Target, a DNA polymerase beta-like region from Bacillota: MPQGPNIVTPIVQAFLSALAAQGIQVERAMLFGSWARGEAKEGSDIDLLVVSPDFSGMPAWRRWEVLGKAAAQVMEPVEALAYSPEELDLCLEREGNFVRHVLTREQTIDYVGKSSEEEARAD

Starting binder, a nanobody (VHH): EVQLQASGGGFVQPGGSLRLSCAASGYTGGIKSMGWFRQAPGKEREFVSAISTKIEGLTYYADSVKGRFTISRDNSKNTVYLQMNSLRAEDTATYYCAPSRRFYLSSNESDYDYWGQGTQVTVSS

The target site combines helical residues, among them P85, L88, L92 and L103 and the acidic E86, D89 and E93, with the strand residues E27, R28, M30 and V51. The nanobody meets it through I55 and L58 in CDR2, Y60 in the framework, and R102 to L105 in CDR3. Residues are numbered sequentially along each chain, without an antibody numbering scheme. All structures and binding outcomes here are computed; none is measured. Every swap is in the binder, and each mutant is made from and compared with the baseline, the best design up to that point.

## Mutant 1: Y104E

Y104E underperforms the starting design in silico by a wide margin. This CDR3 tyrosine lies against the target's R28, V51, P85 and L88, hydrogen-bonds to its E27, and bonds through the backbone to its D89. With glutamate, no reliable complex is predicted. A carboxylate probably suits neither the nonpolar surface nor the acids beside it.

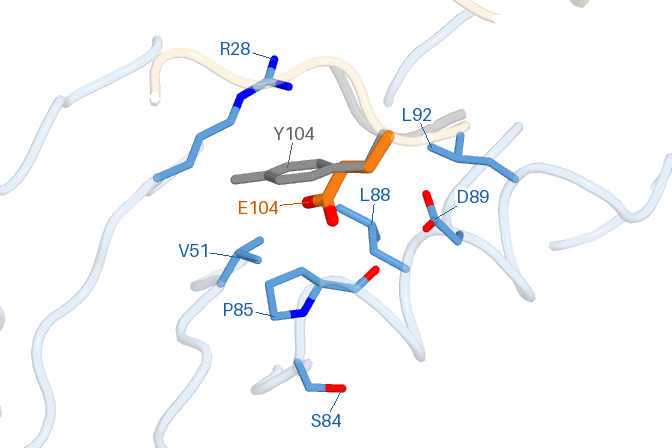
Y104E laid onto the starting pose near R28, V51, P85, L88 and D89, with the old side chain gray, the new one orange and target residues blue. Dashes in these pictures mark polar contacts in a single prediction; only those that persist from model to model count as bonds in the text.

## Mutant 2: S106R

Predicted binding is improved by S106R. The CDR3 serine only grazes the target's E27, whereas arginine forms a salt bridge with it and rests on the target's P85, and the pose shifts. A long, positive side chain plausibly complements this acidic edge. S106R becomes the baseline.

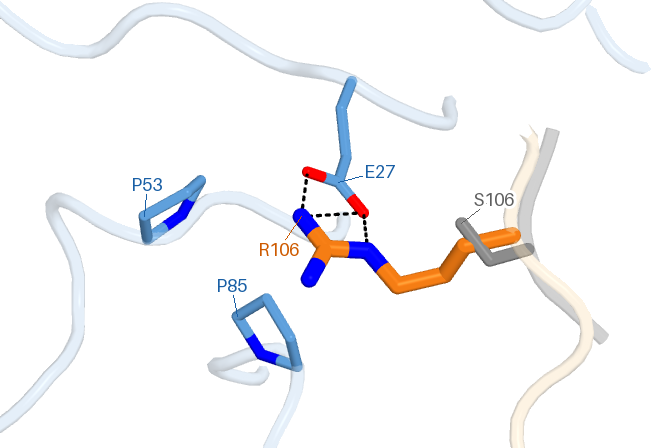
S106R with the target's E27, P53 and P85.

## Mutant 3: G57E/Y104L/R106S

G57E/Y104L/R106S is a far poorer predicted binder, with no dependable pose. It adds an acid at a CDR2 position lacking stable target contact, replaces the ring at 104 with a smaller leucine, and removes the arginine that pairs with the target's E27. Their separate effects cannot be resolved.

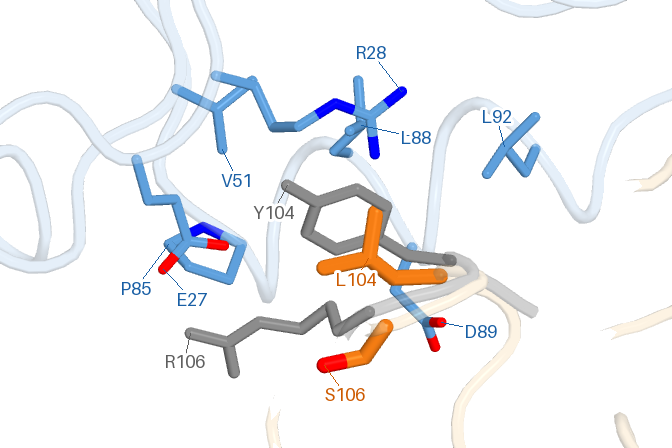
Y104L and R106S laid onto the baseline pose near the target's E27, R28, P85 and L88.

## Mutant 4: Y104E/R106P/S107T

With Y104E/R106P/S107T, predicted binding is sharply reduced and the placement becomes uncertain. Y104E was damaging alone and may be sufficient here. Proline also gives up the salt bridge to the target's E27 and restricts the CDR3 backbone, while the binder's S107 had no lasting contact to lose.

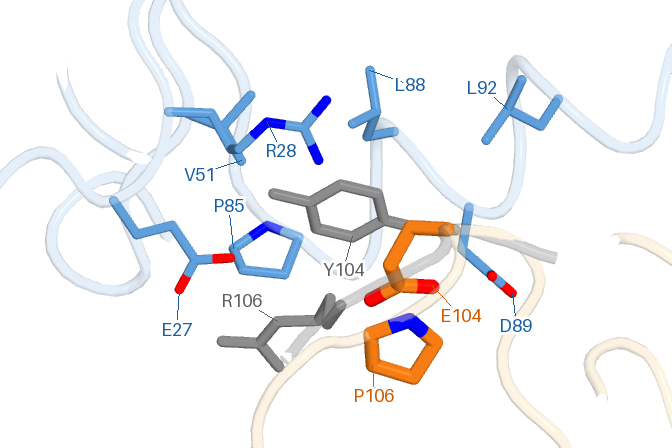
Y104E and R106P laid onto the baseline pose near the target's E27, R28, P85 and D89.

## Mutant 5: I55V

I55V strongly underperforms in silico. In CDR2, isoleucine sits against the target's L92 and R100; valine yields no trustworthy complex. That is a large effect for the loss of one methylene group, and suggests that this contact depends on a precise fit.

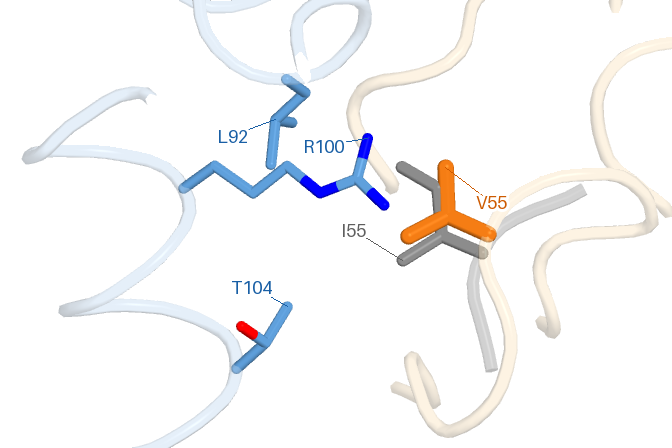
I55V laid onto the baseline pose beside the target's L92, R100 and T104.

## Mutant 6: Y104W

Y104W is a better predicted binder. Tryptophan gives up the tyrosine's hydrogen bond to the target's E27 and its contact with V51, but reaches M30 and L103 while keeping R28, P85, L88, L92 and the backbone bond to D89. Broader nonpolar coverage appears to outweigh the lost polar bond. Elsewhere, the binder's I55 meets the target's T104, and its R102 pairs with D89. The baseline is now S106R/Y104W.

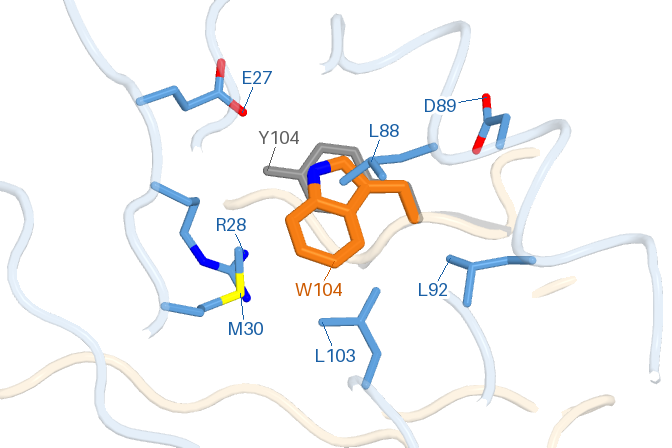
Y104W among the target's R28, M30, L88, L92 and L103.

## Mutant 7: F103L

F103L leaves predicted binding essentially unchanged. Like phenylalanine, leucine at this CDR3 position lies on the target's L92 and E93 and bonds through its backbone to D89, so a ring seems dispensable. The binder's K32 and R102 gain salt bridges to the target's E93 and E86, respectively, while its I55 loses touch with T104. The swap is not kept.

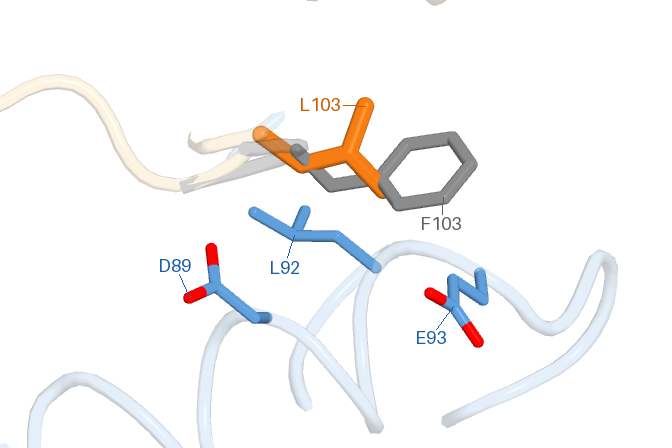
F103L with the target's D89, L92 and E93.

## Mutant 8: F103E

Predicted binding is greatly reduced by F103E, which cannot be placed with confidence. Glutamate would set a negative charge near the target's D89 and E93 and cover L92 poorly. The tolerance for leucine probably reflects its hydrophobic character.

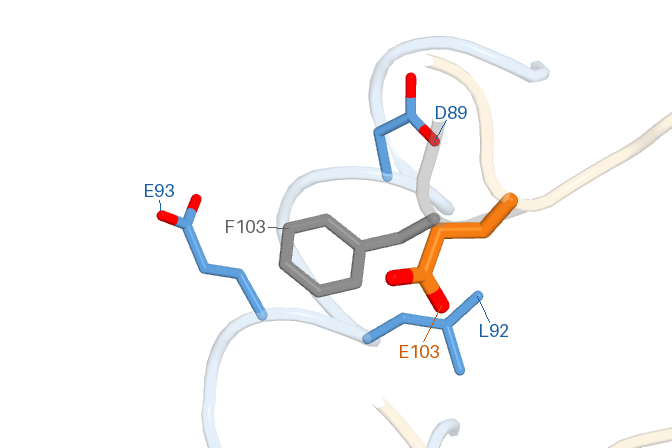
F103E laid onto the baseline pose near the target's D89, L92 and E93.

## Mutant 9: W104G

W104G is a much poorer predicted binder and has no well-defined pose. Glycine could in principle keep the backbone bond to the target's D89, but offers nothing to the surface formed by M30, P85, L88, L92 and L103. The large ring appears to anchor the loop.

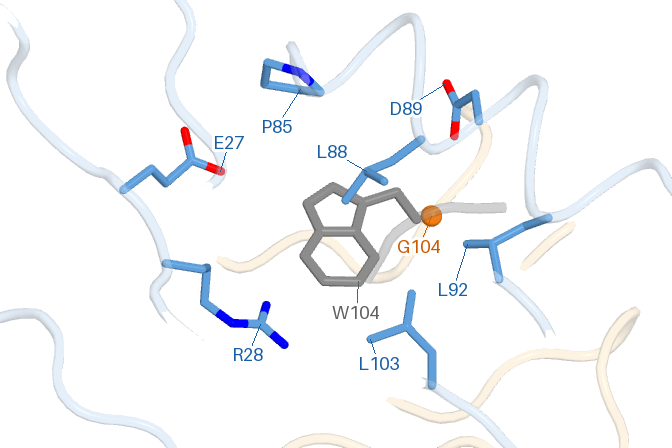
W104G laid onto the baseline pose near the target's R28, P85, L88, L92 and L103.

## Mutant 10: R102K/F103I/N108R

The CDR3 mutant R102K/F103I/N108R outperforms the baseline in silico. Lysine loses the arginine's salt bridge to the target's D89, which the binder's R106 takes up. Isoleucine keeps the phenylalanine's contacts and adds packing against D89, and R108 pairs with the target's E27, which asparagine only brushed. In CDR1, K32 gains a bridge to the target's E93, although the binder's L58 draws back from the target. Better charge pairing may contribute, but no single swap can be credited. All three enter the baseline.

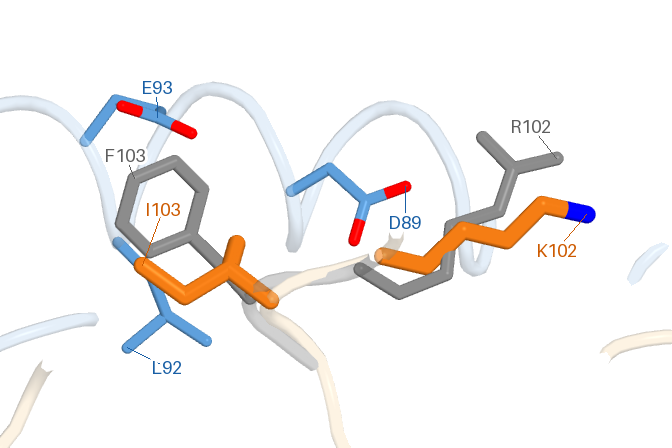
F103I and R102K with the target's D89, L92 and E93.

## Mutant 11: K102F/L105M/R106Y

K102F/L105M/R106Y underperforms heavily in silico, giving no reliable pose. In the baseline, K102 and L105 only skim the target's D89 and R28, while R106 bridges its E86 and D89. Removing two positive charges from this acidic face is a plausible cause, though the swaps are not separated.

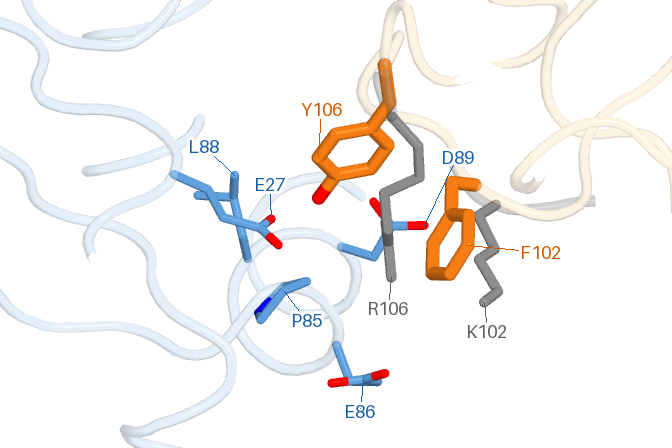
R106Y and K102F near the target's E27, P85, E86 and D89.

## Mutant 12: L58I

Predicted binding is reduced with L58I. Leucine at this CDR2 position lightly touches the target's L92 and L103; isoleucine packs against L92 and T104. The binder's D63 and W104 also gain contact with the target's G113 and V51, respectively. These contacts do not explain the decline, and L58 stays.

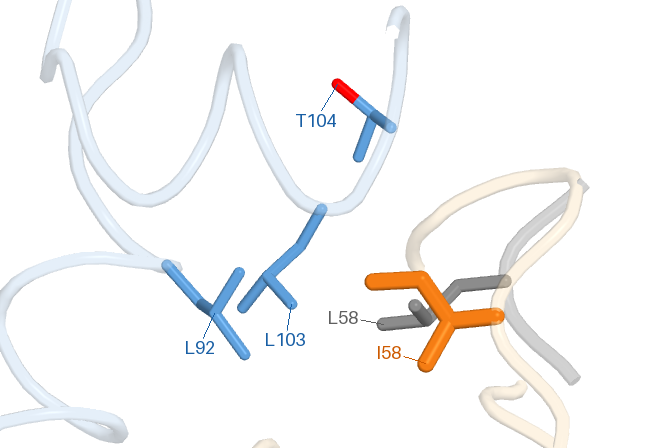
L58I with the target's L92, L103 and T104.

## Mutant 13: I55W

I55W is a far poorer predicted binder, and its position on the target is uncertain. Isoleucine fits among the target's L92, R100 and T104, where tryptophan may be too bulky. Together with the valine result, this points to a narrow size requirement.

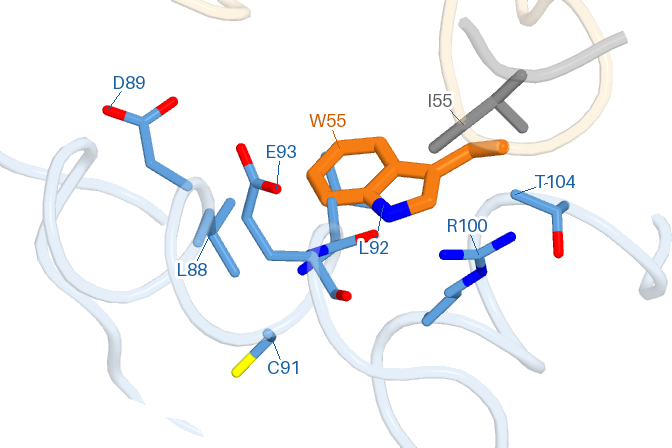
I55W laid onto the baseline pose near the target's L92, E93, R100 and T104.

## Mutant 14: L58F

L58F outperforms the baseline in silico. Where leucine made only glancing contact, phenylalanine covers the target's L92, L103 and T104, and the binder's L105 regains a backbone hydrogen bond to the target's R28. The ring probably spans this patch better than either leucine or isoleucine. L58F is carried forward.

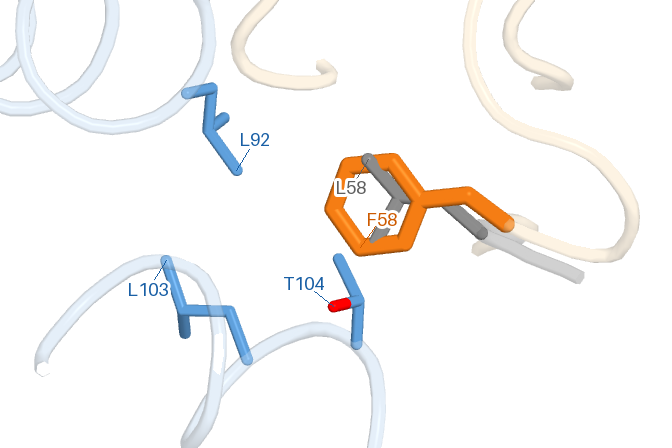
L58F with the target's L92, L103 and T104.

## Mutant 15: K102R/I103R/R108Y

With K102R/I103R/R108Y, predicted binding is much reduced and no convincing complex emerges. Arginine was accommodated at 102 in earlier baselines, and R108 now only grazes the target's E27. I103R is therefore a reasonable suspect, since it puts a charge over the target's L92, but it is not tested alone.

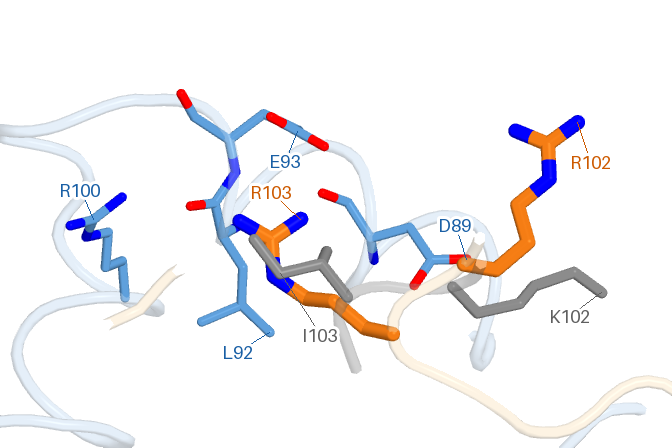
I103R and K102R laid onto the baseline pose near the target's D89, L92, E93 and R100.

## Mutant 16: I55A

I55A underperforms markedly in silico, without a dependable pose. Alanine is probably too short to fill the space among the target's L92, R100 and T104. Smaller and larger replacements have now both fared much worse than isoleucine.

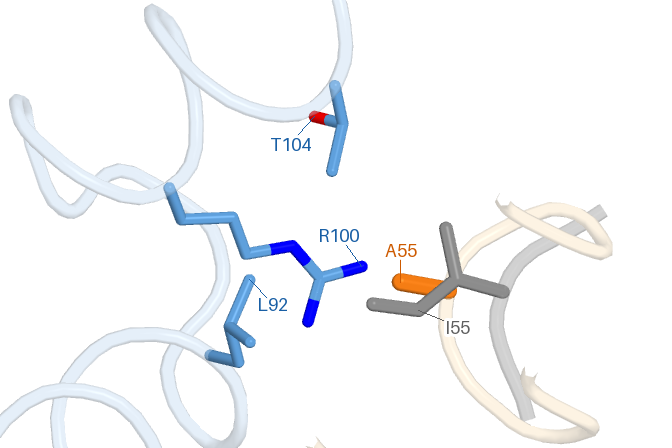
I55A laid onto the baseline pose beside the target's L92, R100 and T104.

## Mutant 17: R108L

R108L is a poorer predicted binder. The arginine's faint contact with the target's E27 disappears, and the binder's R106 turns from E86 and D89 toward E27. Packing against the target's D89 passes from the binder's I103 to W104. R108 may help indirectly, by offsetting the charge of E27 and leaving R106 free for the helix.

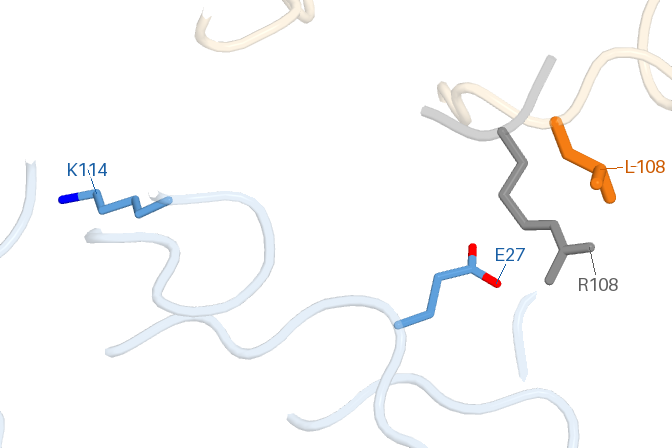
R108L with the target's E27 and K114.

## Mutant 18: K102I

Predicted binding is greatly reduced by K102I. Isoleucine still rests on the target's D89, as lysine does, but the binder's I103 stops packing there and R106 again trades E86 and D89 for E27. The lysine may matter for its charge near these acids, or for how it shapes the loop. The baseline stands.

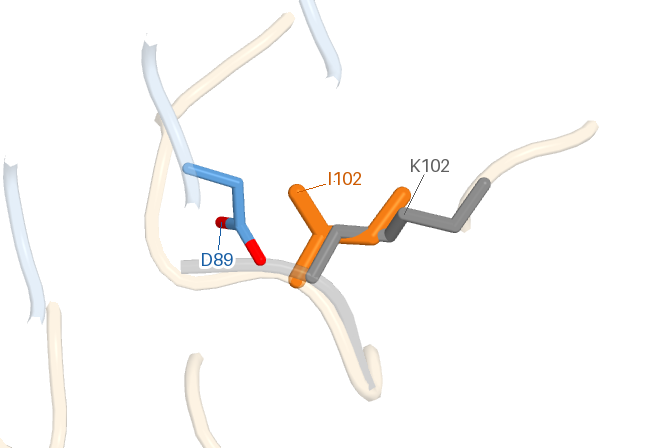
K102I with the target's D89.

## What the target wants from a binder

The best design carries L58F/R102K/F103I/Y104W/S106R/N108R. It far outperforms the starting nanobody in silico, and its interface is predicted with confidence.

Final sequence: EVQLQASGGGFVQPGGSLRLSCAASGYTGGIKSMGWFRQAPGKEREFVSAISTKIEGFTYYADSVKGRFTISRDNSKNTVYLQMNSLRAEDTATYYCAPSRKIWLRSRESDYDYWGQGTQVTVSS

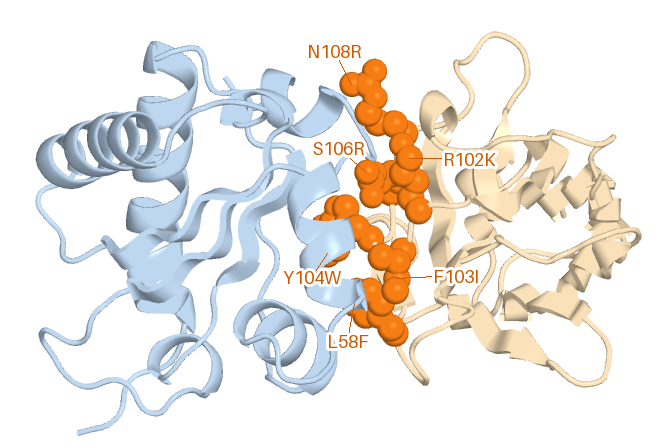
The final complex, with the target pale blue, the binder pale orange and side chains that differ from the start as orange spheres.

The predictions favor a hydrophobic center gathered around the target's L92. Binder position 104 does best with tryptophan, a large ring reaching the target's M30, P85, L88 and L103. Position 103 accepts a nonpolar side chain, aromatic or aliphatic, and the backbones of both binder residues bond to the target's D89. In CDR2, the preferred residues are isoleucine at 55 and phenylalanine at 58.

Around that center, the predictions favor positive charge facing the target's acids. The binder's R106 pairs with E86 and D89 and its K32 with E93, while its K102 and R108 do better than the aliphatic replacements tried, despite modest direct contact. The changes to avoid, on this computed evidence, are acids at binder positions 103 and 104, removal of the ring at 104, a smaller or much larger residue at 55, isoleucine at 58, and loss of the positive charges in CDR3.